Engineer: The starting design is a nanobody against an acyl carrier protein from Actinomycetes.

The target sequence is: MAENMSKDEIIRTVTELVAAEFGRPAEELTPDTDLSSVEGADSVKVLRSVARIERTFDIELEDDQVFGFKTINHVADAVAALIAERS

The starting nanobody is: EVQLVESGGGVVQPGGSLRLSCAASGFTIKGRIFYWYRQAAGIERELIARIGIGGNSLYVDSVKGRFTISRDNSENTMYLQMNSLRAEDTGLYYCAKPGSGRRPQGKMIWGQGTLVTVSS

Predicted complex (target, then binder):
């Protein structure tokens, strides 16, 4: 089964997935970076990030969580909550 | 057993339309997310659309405005309506979902795919 991941592990993983889809180095993103301000941001990269996150963590994000996908912290909070619910 | 089975693919002329189906068995599609992917020969599978739990849909730019993902909970089936088809839309189309807690290879549940050929 998936182990309890710390919030920091979730943030790190989400950061890597988002950075890969945005075509940016992960070290350029912080948990509080406004993803809409990142160069090249668009809805396609958000879609691909959401799909990659759902696959990686084996979760299904709610519609309002997806639309609230503004920072890595927002995404990590949603991921942590969903992981906690399934265990 | 959780399964997804695609159907509705075929040969169509440019500008034409097809509707793909993705029939689910072993679980209820209500309240779940789903994706459509496609794969042209020699290329990695490409995510093209997602339908969310509340029914909201997202699309990649190459299909936005032409394709519509939807679901019919009473038939336990998802659909991809494809309009204004182009030659570059040719490929094998898969529906997919994140894993269901089973031990997944790659953490996704995939259908077998249905072939769409757009040729003049």
């Amino acid at each position: 089964m998936a182990e309890n991941m710390s919030k920091d592990e979730i943030i790190r993983t989400v950061t890597e997935l988002v950075a890969a889809e945005f075509g940016r180095p992960a070290e350029e993103l912080t948990p509080d970076t406004d993803l809409s301000s990142v160069e090249g941001a668009d809805s396609v990269k958000v879609l691909r990030s959401v799909a990659r996150i759902e696959r990686t963590f084996d979760i299904e994000l709610e519609d309002d969580q997806v639309f609230g996908f503004k920072t890595i912290n927002h995404v990590a909070d949603a991921v942590a909550a969903l992981i906690a619910e399934r265990s | 057993e959780v399964q997804l089975v695609e159907s509705g693919g075929g040969v169509v002329q440019p500008g034409g339309s097809l509707r793909l189906s993705c029939a689910a068995s072993g679980f209820t599609i209500k309240g779940r997310i789903f994706y459509w992917y496609r794969q042209a020969a020699g290329i990695e599978r490409e995510l093209i659309a997602r339908i969310g739990i509340g029914g909201n849909s997202l699309y990649v730019d190459s299909v936005k405005g032409r394709f519509t993902i939807s679901r019919d909970n009473s038939e336990n089936t998802m659909y991809l309506q494809m309009n204004s088809l182009r030659a570059e839309d040719t490929g094998l189309y898969y529906c997919a979902k994140p894993g269901s807690g089973r031990r997944p290879q790659g953490k996704m549940i995939w259908g077998q795919g249905t072939l769409v050929t757009v040729s003049s």

How does it sit on the target?

Analyst: Structures and outcomes here are computed, not measured, with each effect drawn from comparing predicted interfaces. Numbering is sequential along each chain, with no antibody scheme.

The binder's loops meet an acidic stretch. In CDR1, Arg32 and Ile33 contact target Glu60, while Tyr35 hydrogen-bonds to target Glu54. In CDR2, Arg50 forms a salt bridge with that same Glu54, and the backbone from Ile53 to Asn56 bonds to target Asp63. CDR3 reaches target Glu54, Arg55, Asp58 and Glu60, and the framework rests against target Val44, Leu47 and Arg48.

Engineer: The first candidate is Y35V+G99E. What does it replace, and how does it fare?

Analyst: Besides its hydrogen bond, binder Tyr35 lies against target Ala51, while Gly99 only grazes target Asp58. Predicted affinity decreases sharply, and no reliable pose emerges. Valine cannot supply the tyrosine's bond, and glutamate brings negative charge toward an acidic surface, so either swap could be responsible.

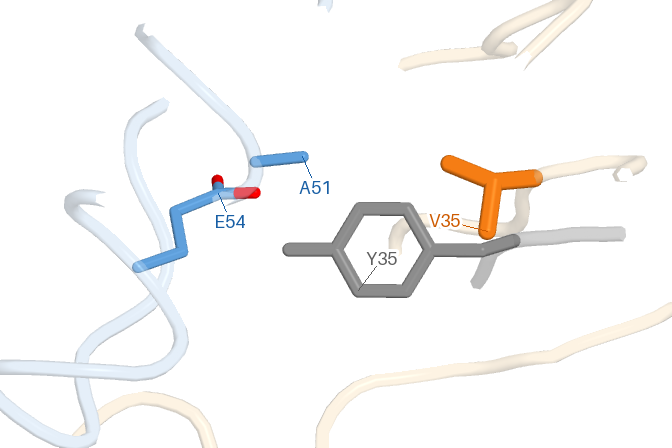
Y35V beside target Ala51 and Glu54, with the old side chain gray, the new one orange and target residues blue. Here and below, any dashes link polar atoms that lie close in one sampled model; a bond that most other predictions lack is treated as absent in the text.

Engineer: What about G31R+Y35R?

Analyst: Binder Gly31 brushes target Glu60, and Tyr35 spans target Ala51 and Glu54. This candidate ranks far lower than the start and cannot be placed with confidence. Positive charge alone apparently does not suffice. The tyrosine's shape may matter, though neither candidate changes it alone.

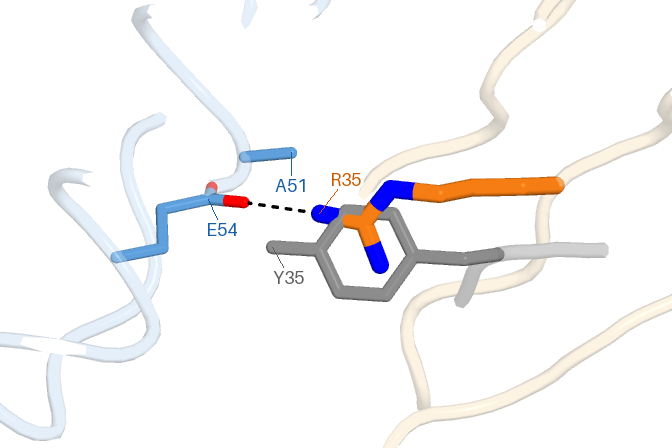
Y35R with target Ala51 and Glu54.

Engineer: And R50M?

Analyst: Binder Arg50 lies against target Leu47 and Val50, pairs with Glu54 and bonds to the backbone of Leu61. Predicted binding is greatly reduced, leaving the pose uncertain. Methionine is long and flexible but uncharged, which suggests that the arginine's polar tip is needed.

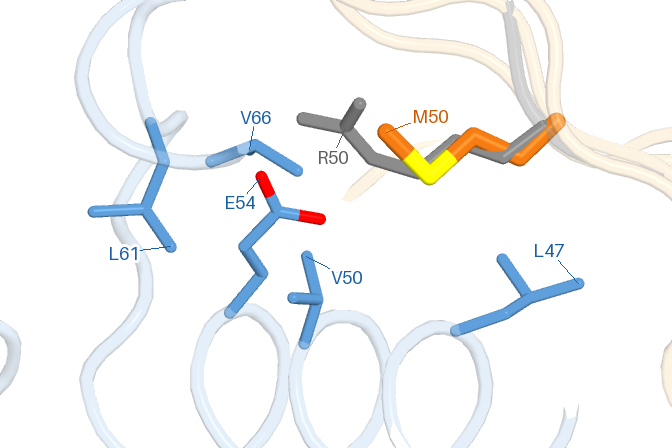
R50M overlaid on the earlier pose, with target Leu47, Val50, Glu54 and Leu61.

Engineer: What does G54H do?

Analyst: Binder Gly54 makes a backbone hydrogen bond to target Asp63. Predicted binding is essentially unchanged, so the start remains the best design so far. Histidine keeps that bond, leans on Asp63 and bonds to target Glu62, but binder Gly55 loses its bond to Asp63. The gains and loss may cancel.

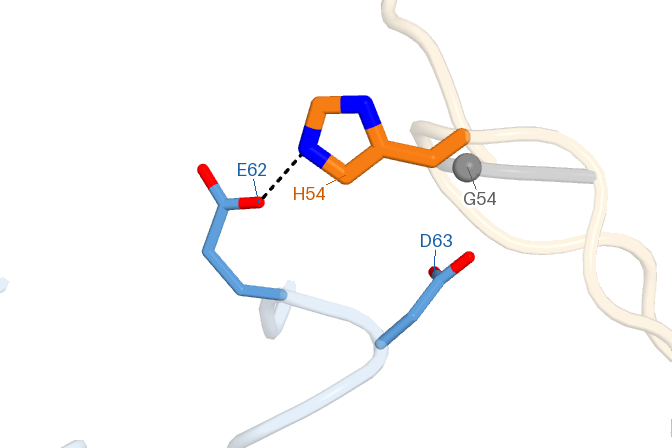
G54H with target Glu62 and Asp63.

Engineer: How does I33P+P98R compare?

Analyst: Binder Ile33 sits against target Glu54 and Glu60, with a backbone bond to the latter, and Pro98 also meets target Glu54. The modelled interface deteriorates, with no dependable pose. Proline lacks a backbone amide hydrogen and could disturb bonding at position 33, while arginine could crowd position 98. Their effects cannot be separated.

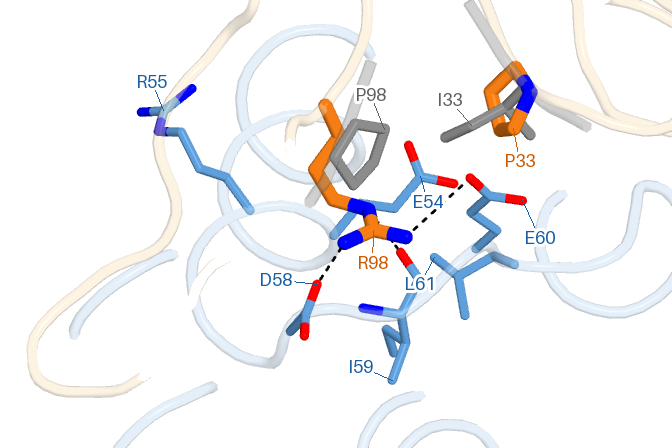
I33P+P98R with target Glu54, Arg55, Asp58 and Glu60.

Engineer: What happens with I53R?

Analyst: Binder Ile53 rests on target Glu60 and Glu62 and bonds through its backbone to Asp63. Predicted affinity increases, making this the best design so far, and I53R is carried forward. Arginine retains those contacts, reaches target Leu61 and forms salt bridges with both glutamates. Longer reach, complementary charge or both could explain the gain.

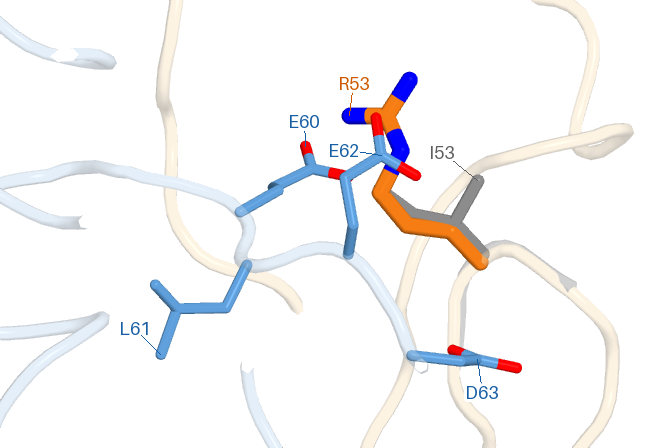
I53R with target Glu60, Leu61, Glu62 and Asp63.

Engineer: On that background, what about R50H?

Analyst: Binder Arg50 still touches target Leu47 and Val50 and pairs with Glu54. The candidate is expected to be a much weaker binder, and its placement is unresolved. Histidine is shorter and mostly neutral, so it probably cannot reproduce the salt bridge.

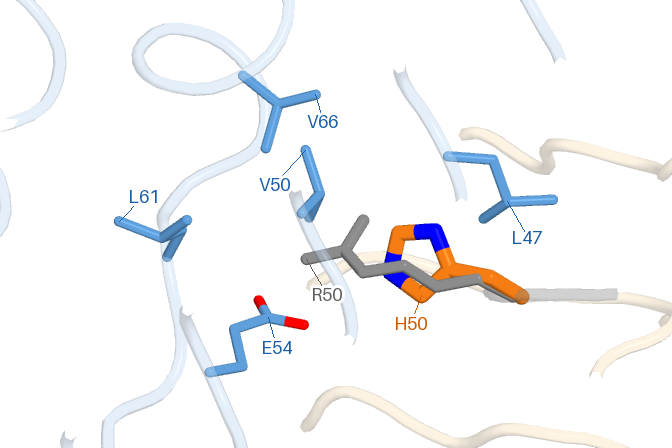
R50H overlaid on the earlier pose, with target Leu47, Val50 and Glu54.

Engineer: And the same swap in CDR1, R32H?

Analyst: Binder Arg32 lies against target Glu60 in a salt bridge. The candidate ranks about level and is not kept. Histidine still touches Glu60 and hydrogen-bonds to it. Binder Arg53 trades its salt bridge with that glutamate for a bond to its backbone, Pro98 settles against target Glu54, and Ser100 loses a backbone bond to target Asp58. A neutral polar contact seems adequate here.

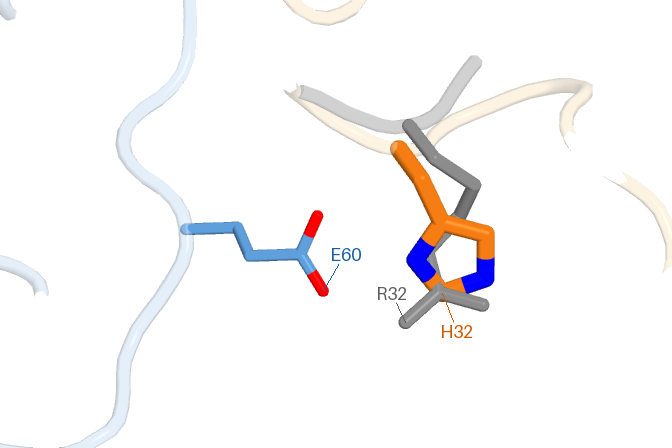
R32H with target Glu60.

Engineer: What comes of N56D?

Analyst: Binder Asn56 bonds to target Asp63 through backbone and side chain, and touches target Phe67. Predicted affinity holds roughly steady, so asparagine stays. Aspartate keeps the backbone bond but loses the Phe67 contact and puts like charges together, while binder Arg53 loses its salt bridge to target Glu60. The contacts do not explain why this costs so little.

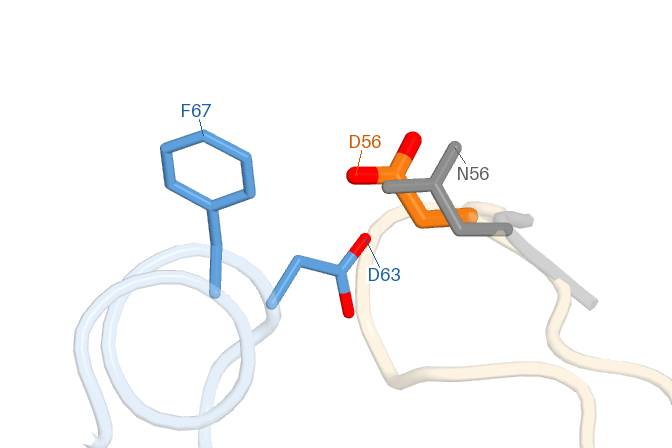
N56D with target Asp63 and Phe67.

Engineer: How about R32H+P98L?

Analyst: Binder Arg32 pairs with target Glu60, and Pro98 now only skims target Glu54 and Asp58 through Glu60. Predicted binding is reduced. Leucine presses on target Glu54 and Arg55, histidine scarcely reaches Glu60, and binder Ile33 and Ser100 lose their backbone bonds to the target. Since R32H alone is neutral, leucine or its combination with histidine probably displaces the loops.

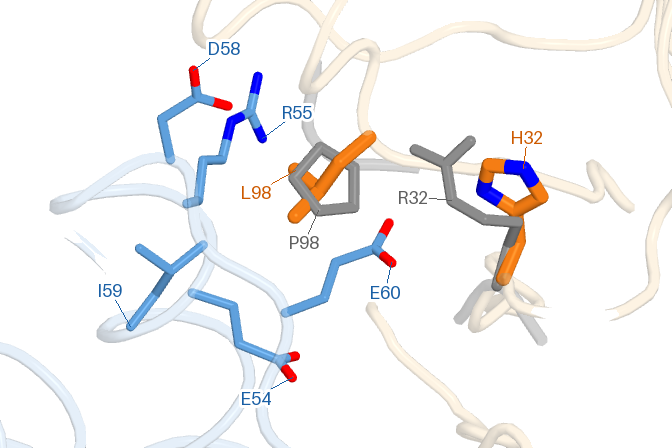
R32H+P98L with target Glu54, Arg55, Asp58 and Glu60.

Engineer: What does I33W give?

Analyst: Binder Ile33 fits against target Glu54 and Glu60 while its backbone bonds to Glu60. The modelled interface deteriorates severely, and no trustworthy pose remains. Tryptophan is probably too bulky for a spot where the backbone must approach closely.

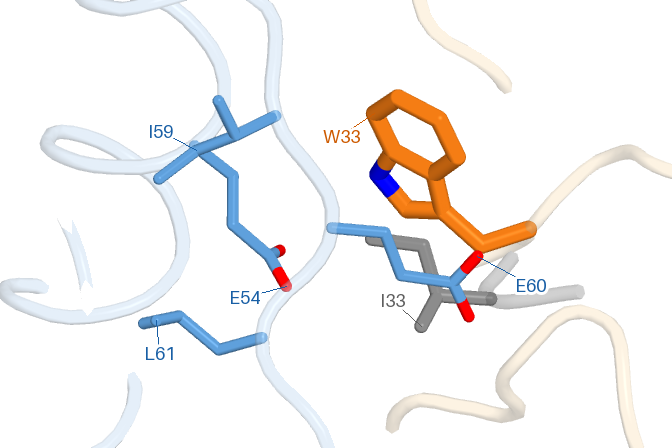
I33W with target Glu54, Ile59, Glu60 and Leu61.

Engineer: And N56L+P98E?

Analyst: Binder Asn56 contacts target Asp63 and Phe67, while Pro98 lightly touches the acidic patch around target Glu54. A large decrease in predicted affinity follows, without a settled pose. Leucine removes a polar side chain, and glutamate may be repelled by the patch, but neither swap is isolated.

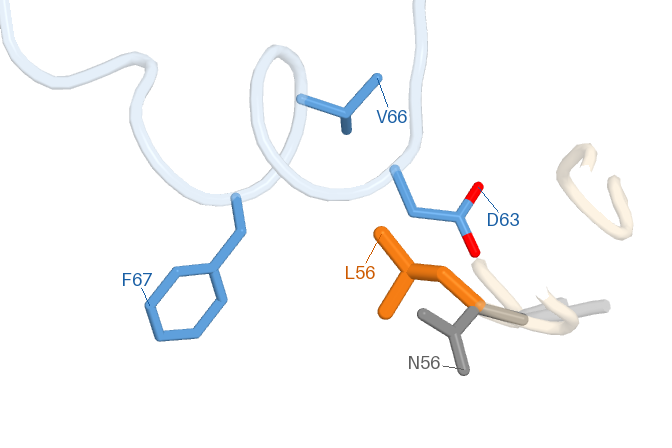
N56L with target Asp63, Val66 and Phe67.

Engineer: Where does R32Y+S100N land?

Analyst: Binder Arg32 pairs with target Glu60, and Ser100 hydrogen-bonds to target Glu60 and, through backbone, Asp58. It ranks far lower, with too uncertain a pose to read contacts. Both swaps alter partners of Glu60, so the new shapes may fit poorly around it.

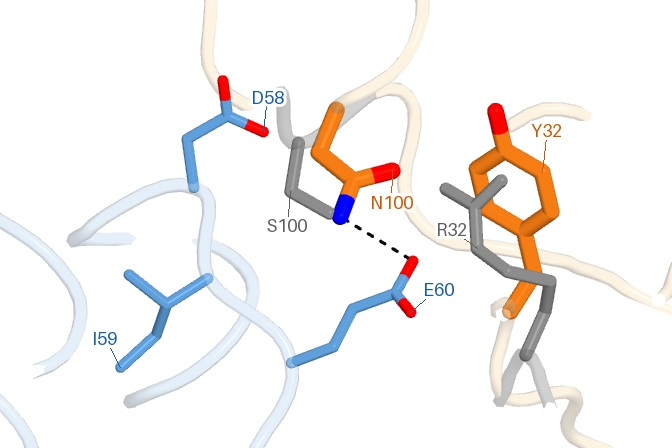
R32Y+S100N with target Asp58, Ile59 and Glu60.

Engineer: What about I33V+L58M?

Analyst: Binder Ile33 contacts target Glu54 and Glu60, and binder Leu58 lies against target Leu47 and Phe67. The modelled interface improves, so both swaps join I53R in the best design so far. Valine preserves the isoleucine's contacts, and methionine keeps only target Leu47. Binder Pro98 gains contact with target Glu54, while Arg53 loses its salt bridge to target Glu60. A smaller residue at 33 might let the loops seat better, but the flexible methionine could equally be responsible.

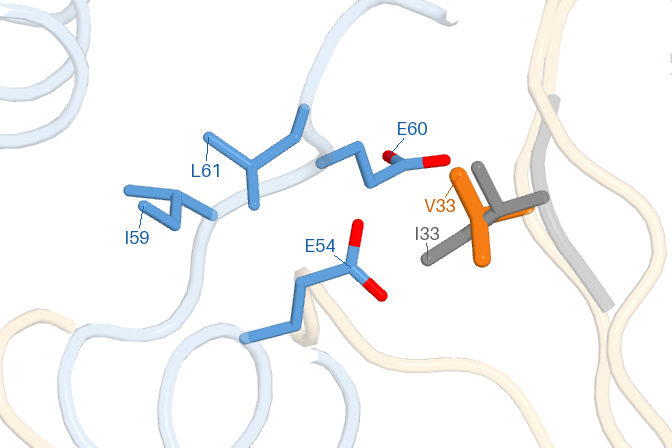
I33V with target Glu54, Ile59, Glu60 and Leu61.

Engineer: From there, what does R103A do?

Analyst: Binder Arg103 touches target Arg86, bringing two positive charges together. Predicted binding hardly moves, and the swap is not adopted. Alanine has no consistent target contact, and binder Ser100 and Gly101 lose backbone bonds to target Asp58. Those losses may offset any relief from repulsion.

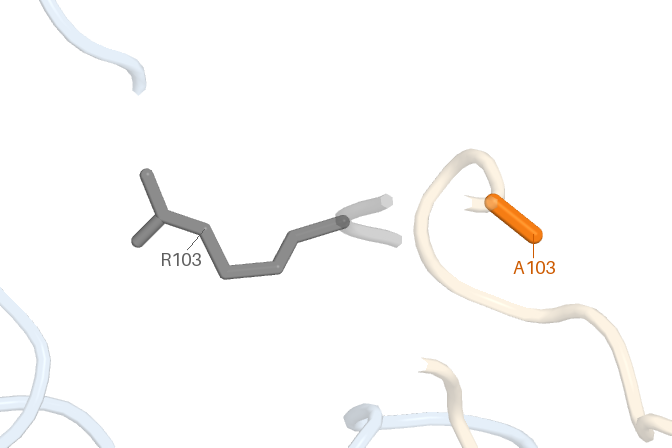
R103A with the old binder overlaid on the new pose and no target residue near enough to draw.

Engineer: How does G55Y+N56H fare?

Analyst: Binder Gly55 and Asn56 both make backbone bonds to target Asp63, and the asparagine rests against target Asp63 and Phe67. The ranking is about the same, so neither swap is kept. All those contacts persist, suggesting that this turn relies mainly on its backbone.

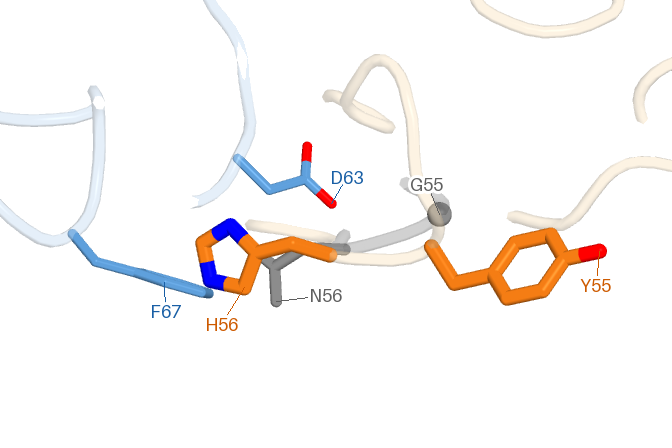
G55Y+N56H with target Asp63 and Phe67.

Engineer: And G55D+R102K?

Analyst: Backbone bonds link binder Gly55 to target Asp63 and binder Arg102 to target Asp58. Predicted affinity is much the same, and the best design so far stands. Aspartate keeps its backbone bond, while lysine makes no stable contact. Position 55 again looks tolerant, and the bond at 102 seems dispensable.

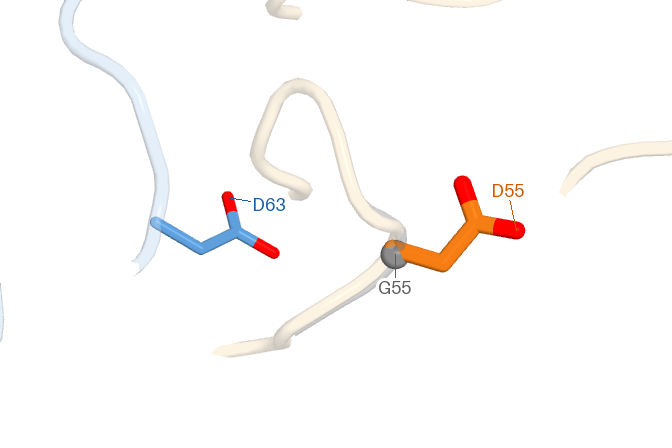
G55D with target Asp63.

Engineer: What happens with R53M+S100Y?

Analyst: Binder Arg53 lies along target Glu60, Leu61 and Glu62, with a salt bridge to Glu62, and binder Ser100 bonds to target Asp58. The candidate is expected to bind about equally well and is not carried forward. Methionine keeps the packing, and both positions keep their backbone bonds. Binder Arg50 regains its bond to the target's Leu61 backbone, while Val33 loses contact with target Glu54 and Val60 with target Val44. Reach may matter more than charge at 53, though the second swap clouds that inference.

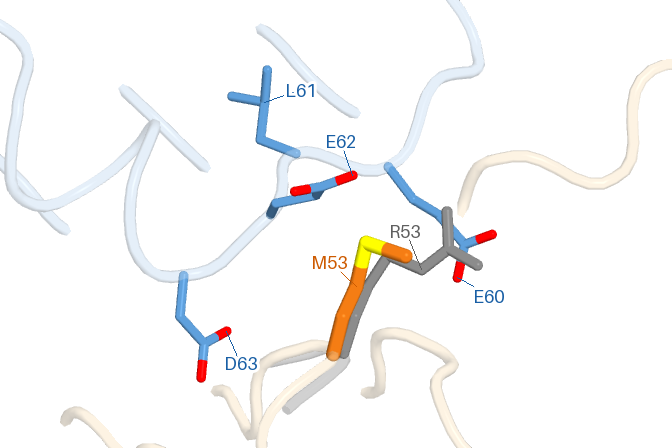
R53M with target Glu60, Leu61, Glu62 and Asp63.

Engineer: What about R50F+P104S?

Analyst: Binder Arg50 contacts target Leu47, Val50 and Glu54, whereas Pro104 has no regular partner. Predicted binding is heavily reduced. The pose shifts, with phenylalanine against target Leu47, Val66 and Phe67 and serine just reaching target Asp58. Binder Asp61 leaves target Val44, and Gly99 loses its backbone bond to target Asp58. Given the single swaps at 50, the missing Glu54 salt bridge is the likeliest cause.

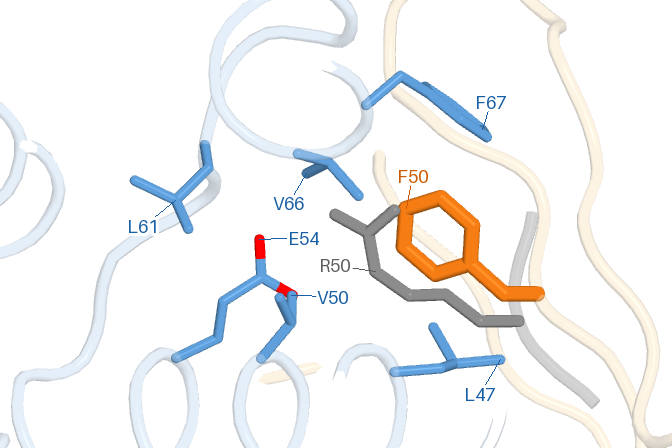
R50F with target Leu47, Glu54, Val66 and Phe67.

Engineer: Which design is best overall?

Analyst: The one carrying I33V+I53R+L58M. It ranks far higher than the start, and its predicted interface is moderately confident.

Its sequence is: EVQLVESGGGVVQPGGSLRLSCAASGFTIKGRVFYWYRQAAGIERELIARIGRGGNSMYVDSVKGRFTISRDNSENTMYLQMNSLRAEDTGLYYCAKPGSGRRPQGKMIWGQGTLVTVSS

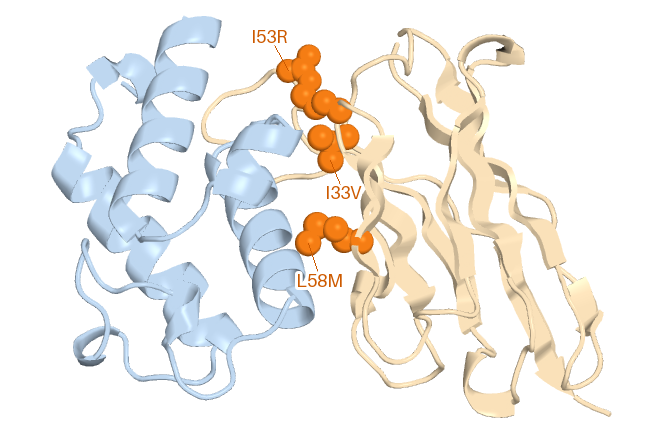
The final complex, with the target pale blue, the binder pale orange and the I33V+I53R+L58M side chains as orange spheres.

Engineer: So what does this target want from a binder?

Analyst: The predictions favor arginine at binder position 50, paired with target Glu54, and probably tyrosine at 35 bonding to the same residue. They favor a compact branched side chain at 33 and a long one at 53 that lies along target Glu60 to Glu62. Methionine at 58, against target Leu47, is supported only together with valine at 33. Binder positions 54 to 56 hold target Asp63 through backbone bonds and accept several side chains, while arginine or histidine at 32 can serve target Glu60.

The predictions argue against replacing binder Arg50 or putting tryptophan at 33. Less certainly, because the swaps come in pairs, they also disfavor replacing Tyr35 or Pro98, putting proline at 33, and combining tyrosine at 32 with asparagine at 100.